# Shaping a minibinder for a CSN8/PSMD8/EIF3K domain protein

The binder covers a largely helical surface where acidic and basic side chains mingle with asparagines and a few hydrophobic residues. This surface belongs to a CSN8/PSMD8/EIF3K domain-containing protein from Notothenioidei, and the binder is a 71-residue chain with two helices joined by a loop.

Target: MPAAVIMEENYDKVLEQCEAQELEAPGGIATPQVYAQLLSLYLLNNDMNNGRYLWKRIPQAIKSANPELTSIWAVGQRIWQRDFPGVYTTIAAFQWTENILPVMEALRGTNKVFSEDSL

Starting binder: PLTRRELRRLYRRALRELRRGSRENRGEVNEVADRNAGNPEAIERYFAEIDKELAGIDELVRALQEELAAQ

Predicted structure:
């Protein structure tokens, strides 16, 4: 399979795995890493409802303790406000962890296509 | 009482319905954004209306997580 097809298929499987991990998380509270992967993948899929509702259910203590998570949210806000230069600068400004960086690189590429195709 | 498998199925269905809504609203979201370029408050008000339509799903997700954890 072409690398692009494999990458998209892998993200769908990663997303499904993270959703299952959140569902079965003790006390209904997943790890910051699961939340970060979910949120970033919802943004990549342009899934605004799931992204926004995930943000609503993440405990504030986790948001406050995890700058990467709030940085992912900031990227999402700029996408939905159609601030595409702000999307680029926000992605460039943070040092993403190894699990999030590839998603942010993919999202930056999608943002270029998104601005041409979606508006 | 629902089995673990049934709870997982309902949870995944709830997330799929949110995803479907994201796709169905894309055209309207784009139109709202075009009409209100430079006005992020108008876009936020539109999202607040969508949230009213979907408020029950958030409660359902939490209830499913709590029920699964109790088993």

Structures and outcomes alike are computed, not measured, with each effect judged by comparing modelled interfaces. Every round mutates the working design, the best binder so far.

## What does Y11F/E59Q do?

The prediction is essentially unchanged, so the starting binder stays. Without its hydroxyl, binder residue 11 loses a hydrogen bond to target Glu22. It also leaves Glu19 but still rests on Leu23, suggesting that the polar contact is dispensable. Binder position 59 has no lasting contact either way.

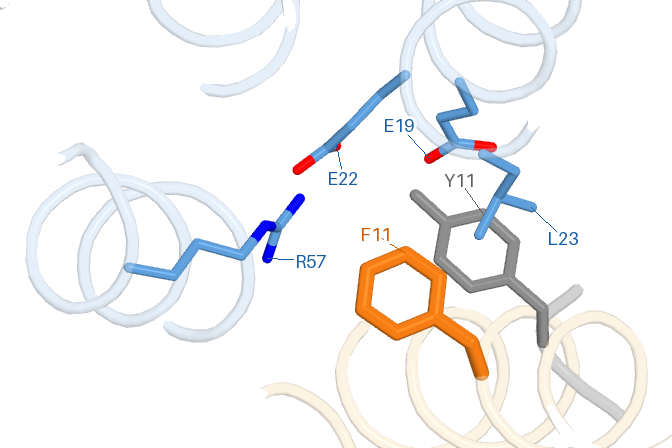
Y11F beside target Glu19, Glu22, Leu23 and Arg57, with the old side chain gray, the new one orange and target residues blue. Dashes in these pictures mark polar contacts in a single prediction; the discussion ignores those that don't recur across predictions.

## How does R35E fare?

It comes out far ahead in the prediction and becomes the working design. Neither side chain, in the first helix, holds a steady target contact. Elsewhere, binder Asp34 now meets target Arg82, and binder Asp51 packs against target Tyr53 with a side-chain hydrogen bond. The charge reversal may ease the approach to Arg82, an indirect effect.

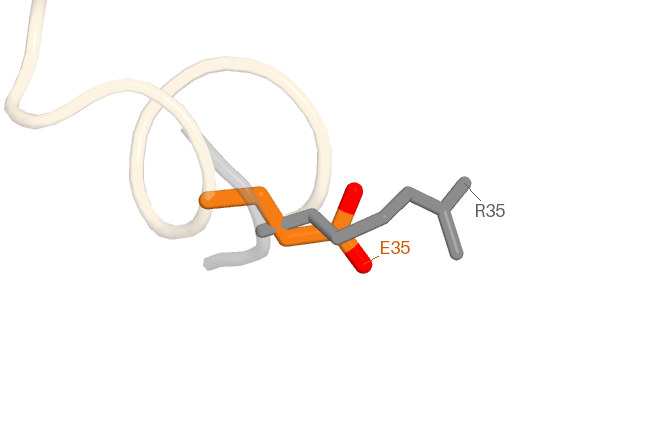
R35E, with no target residue near enough to draw.

## What follows from D51P?

It is predicted to bind far worse and is dropped. Binder Asp51 forms a salt bridge with target Arg52 and a hydrogen bond with Tyr53, whereas proline merely leans on Arg52. Binder Asn30 and Asp34 also let go of target Arg82. Lost polar bonds and proline's strain on the second helix probably both contribute.

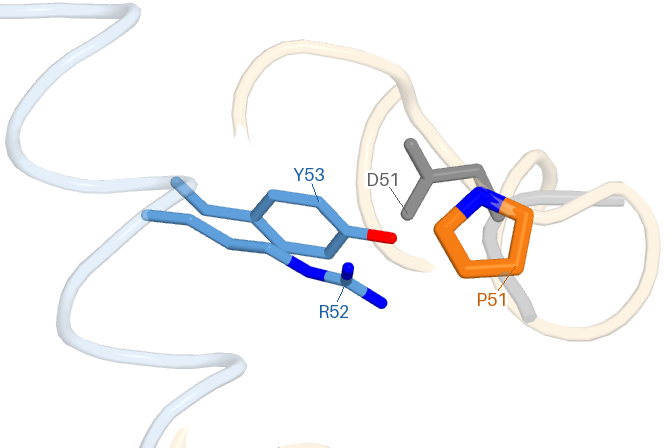
D51P with target Arg52 and Tyr53.

## What is the effect of G21A/V29T?

The pair is expected to help and is kept. Binder residue 21 still only grazes target Asn49, and Thr29 sits against target Met48 as valine did, while binder Leu18 loses Asn49. These contacts do not explain the gain. Alanine may steady the first helix better than glycine, but neither mutation is tested alone.

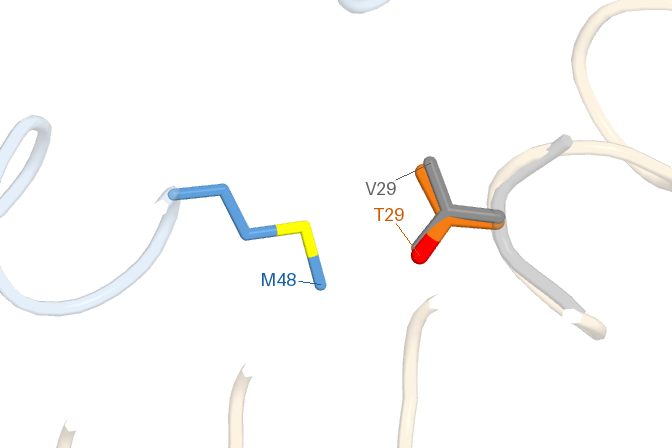
V29T with target Met48.

## Does G38L/I50H change the picture?

The calculation strongly disfavors it, and it is set aside. In the binder's loop, Gly38 brushes target Gln81, while leucine presses on Asp83, a poor partner for a hydrocarbon. Binder His50 gives up isoleucine's faint contacts with target Met48, Asn49, Arg52 and Tyr53. A stiffer loop or poorer helix packing could be responsible.

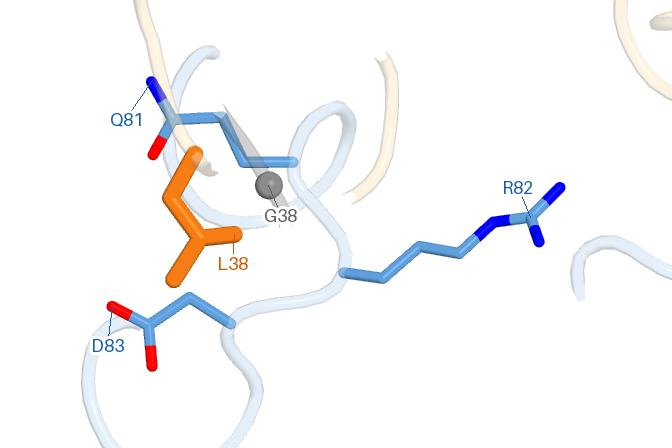
G38L with target Gln81, Arg82 and Asp83.

## Where does F47V/Q65D lead?

It comes out about level in the prediction and is not adopted. In the second helix, Val47 keeps target Arg52 but cannot reach Met48 and Trp80 as phenylalanine does. Binder Asp65 trades glutamine's hydrogen bond to target Glu22 for glancing contacts with Gly27, Gly28 and Arg57. The lost contacts appear expendable, at least in this combination.

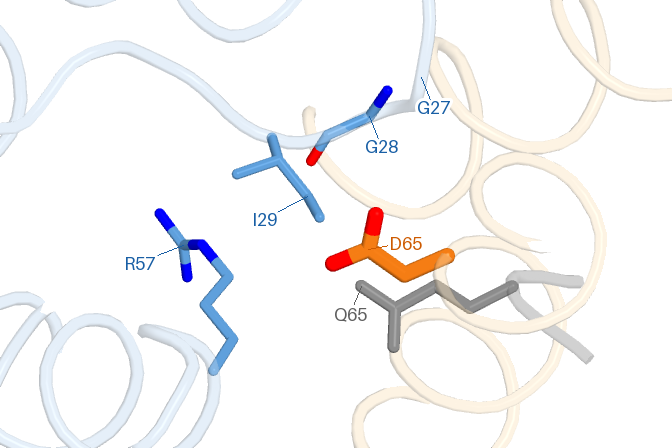
Q65D with target Gly27, Gly28, Ile29 and Arg57, the old binder overlaid on the new pose.

## What happens with R26K/L68G?

The variant falls far behind in the prediction and is discarded. Beforehand, binder Arg26 lies against target Asn46, and binder Leu68 against target Leu23 and Glu24. Afterward, the model cannot place the binder reliably. Glycine removes a hydrophobic side chain and may fray the helix, though lysine could share the blame.

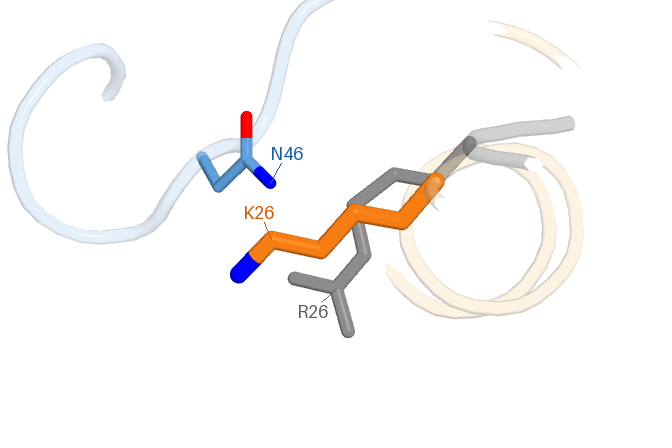
R26K near target Asn46, the variant overlaid on the earlier design's pose.

## What comes of L15F?

Predicted binding stays much the same, as does the working design. Binder Leu15 touches target Glu19 and makes a backbone hydrogen bond with Asn50. Phenylalanine instead meets target Glu22, Leu23 and Arg57, while binder Arg8 loses its salt bridge to target Glu24. The ring seems to exchange one set of contacts for an equivalent one.

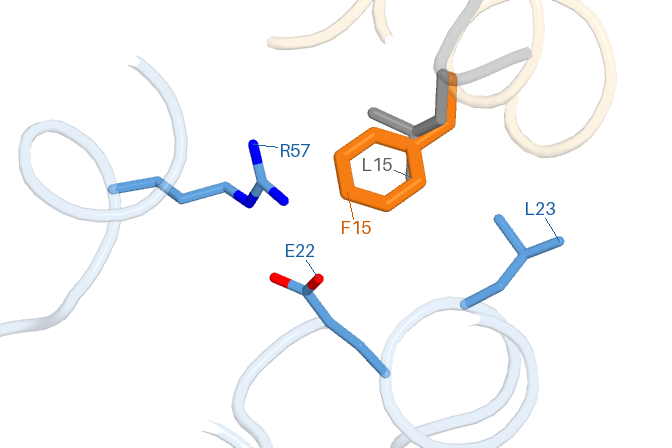
L15F with target Glu22, Leu23 and Arg57, the old binder overlaid on the new pose.

## How does I43Y/A69Y compare?

This pair is expected to hurt and is left behind. Binder Tyr43 rests on target Gln81 just as isoleucine does. Near the binder's end, Tyr69 lies on target Pro26 and Gly27, where alanine only skims Gly27 and Gly28. The added contact does not account for the setback, though either ring may fit awkwardly.

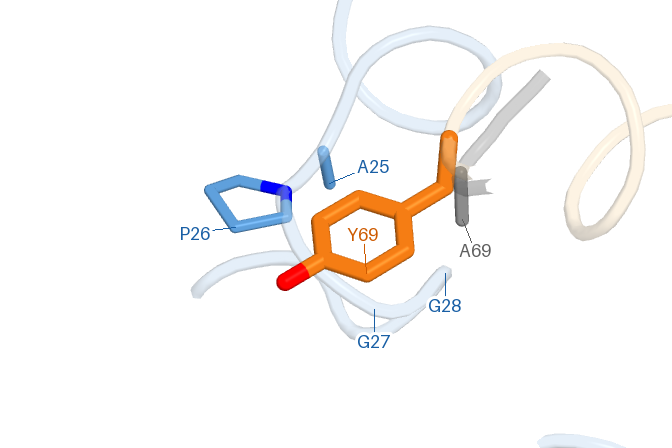
A69Y with target Ala25, Pro26, Gly27 and Gly28.

## What does L18Y/R19A bring?

It is heavily disfavored by the calculation and goes no further. Binder residue 18 keeps target Tyr53 but loses Asn50. Binder Arg19 forms salt bridges with target Glu19 and Asp47, whereas alanine offers only a backbone hydrogen bond to Asn50. Leaving those acids without this partner is a plausible cause, although the tyrosine may also matter.

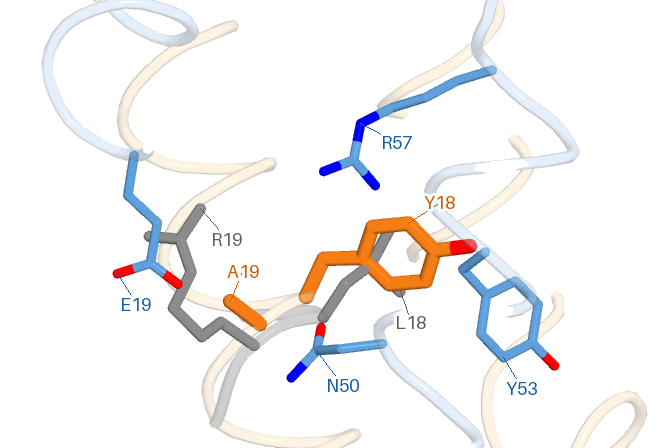
L18Y/R19A with target Glu19, Asn50, Tyr53 and Arg57, the old binder overlaid on the new pose.

## What about A37P/E67R?

The result is predicted to bind better and becomes the working design. Binder Pro37 lightly touches target Gln81 and Arg82, where alanine has no steady contact, and neighboring Gly38 gains a backbone hydrogen bond to Gln81. Binder residue 67 stays off the target, and Arg8 loses target Glu24. Proline may preshape the loop, but its share is not isolated.

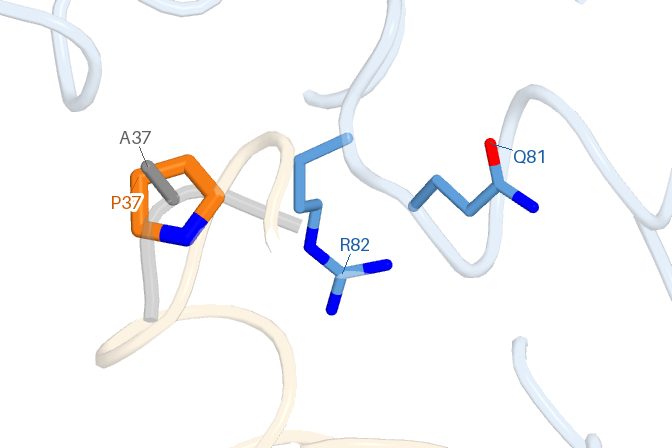
A37P with target Gln81 and Arg82, the old binder overlaid on the new pose.

## How does I50L/D58E turn out?

The calculation shows no clear preference, so nothing is carried forward. Binder Leu50 settles on target Asn49, which isoleucine hardly reaches. Binder Glu58 keeps aspartate's contact with target Tyr53 but loses its salt bridge to Lys56. New first-helix contacts with Asn49 may offset that loss.

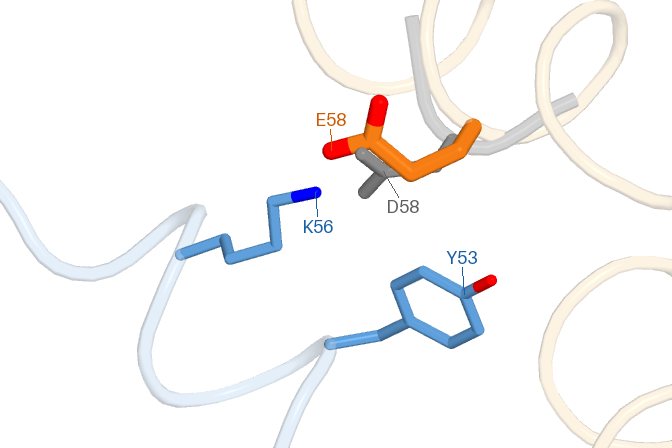
D58E with target Tyr53 and Lys56.

## What does L18S/I43N do?

It is predicted to bind much worse and is abandoned. Binder Leu18 covers target Tyr53 and binder Ile43 grazes target Trp80, but the variant yields no trustworthy pose. Both mutations replace hydrophobic side chains with polar ones, which may weaken the interface or the binder's own fold.

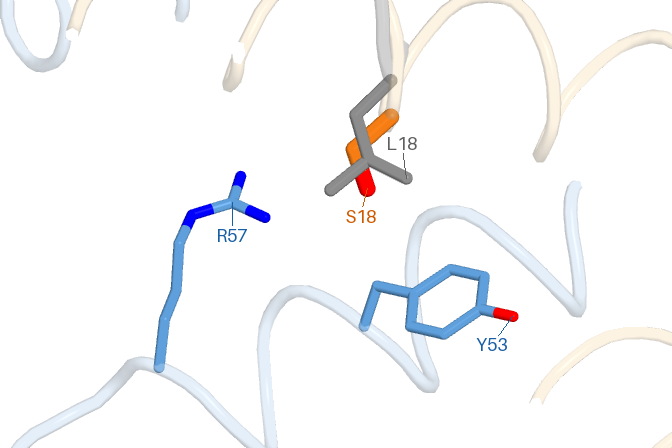
L18S near target Tyr53 and Arg57, the variant overlaid on the earlier design's pose.

## Does A33M/I50L make a difference?

The prediction hardly moves, and the working design stands. Binder Ala33 touches target Arg82, and the longer methionine adds Met48 and Trp80. Binder Leu50 again finds target Asn49. However, binder Thr29 and Asn30 lose Met48, so contact seems to be redistributed more than increased.

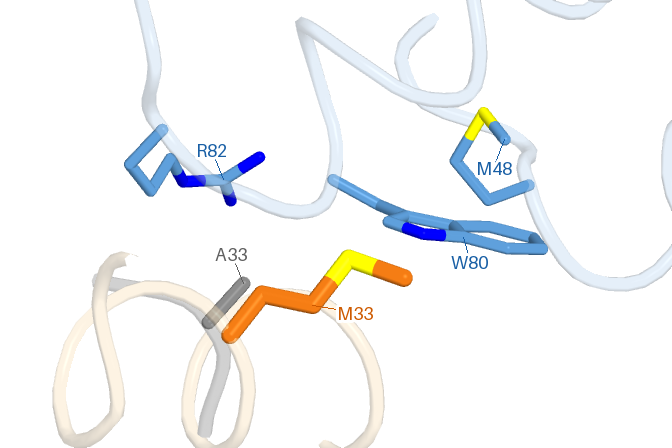
A33M with target Met48, Trp80 and Arg82.

## How does D34Q/F47Y fare?

It comes out behind in the prediction and is not kept. Neutral Gln34 loses the binder's aspartate salt bridge to target Arg82, and Tyr47 retains target Arg52 but not Trp80. Binder Asn30 also sheds contacts. Since the F47V round tolerates losing Trp80, the missing charge is the likelier cause, though the hydroxyl may contribute.

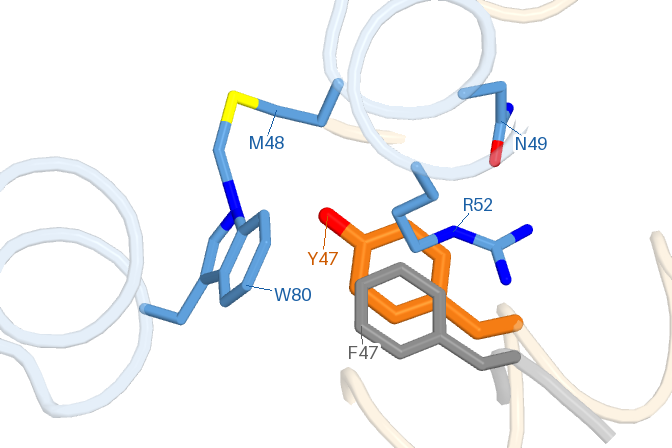
F47Y with target Met48, Asn49, Arg52 and Trp80.

## What follows from S22A/A33Y?

The calculation rates it about even, and it is not taken up. Binder Ala22 fits against target Asn49 and Asn50 as serine does. Binder Tyr33 keeps target Arg82, adds Met48 and Trp80, and hydrogen-bonds to the Trp80 backbone. Binder Arg26, Thr29 and Asn30 each lose a hydrogen bond while others form, perhaps canceling any benefit.

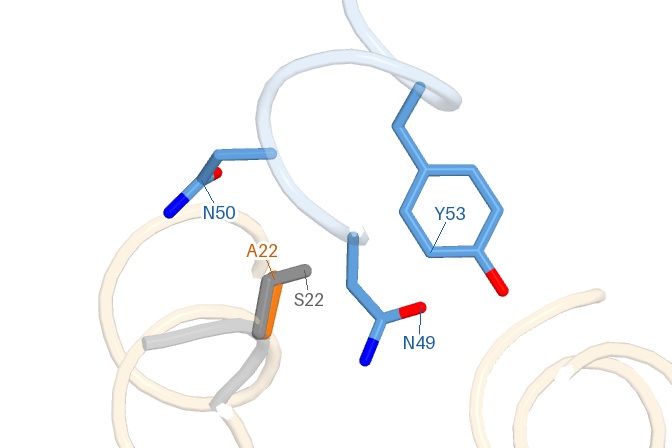
S22A with target Asn49, Asn50 and Tyr53.

## Which design leads overall?

The best design combines R35E, G21A/V29T and A37P/E67R. It is predicted to bind far better than the start, with a confidently modelled interface.

Final binder: PLTRRELRRLYRRALRELRRASRENRGETNEVADENPGNPEAIERYFAEIDKELAGIDELVRALQERLAAQ

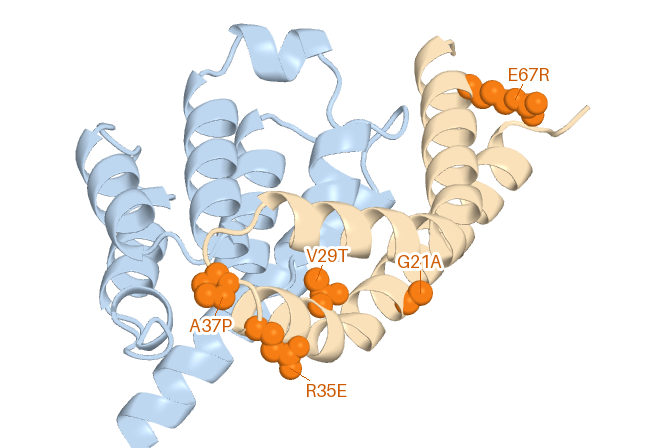
The final complex, with the target pale blue, the binder pale orange and side chains that differ from the start as orange spheres.

## What does this target want from a binder?

The predictions favor complementary charges around a hydrophobic contact. Binder Leu18 and Leu54 cover target Tyr53. Acidic Asp51 and Asp34 pair with target Arg52 and Arg82, while basic Arg19 and Arg23 face target Glu19, Glu22 and Asp47. Binder Arg26 and Asn30 hydrogen-bond to the target backbone at Asn45 and Asn46.

Away from the main contacts, the calculation favors glutamate over arginine at binder position 35. It also favors Ala21 with Thr29, and Pro37 with Arg67 while Gly38 remains in the loop. Larger side chains at binder positions 15 and 33 bring no predicted gain.

The clearest thing to avoid is proline at position 51. Paired mutations also caution, less conclusively, against removing the charge at 19 or 34, replacing Leu18 with serine or tyrosine, putting leucine at 38 or histidine at 50, and introducing glycine at 68.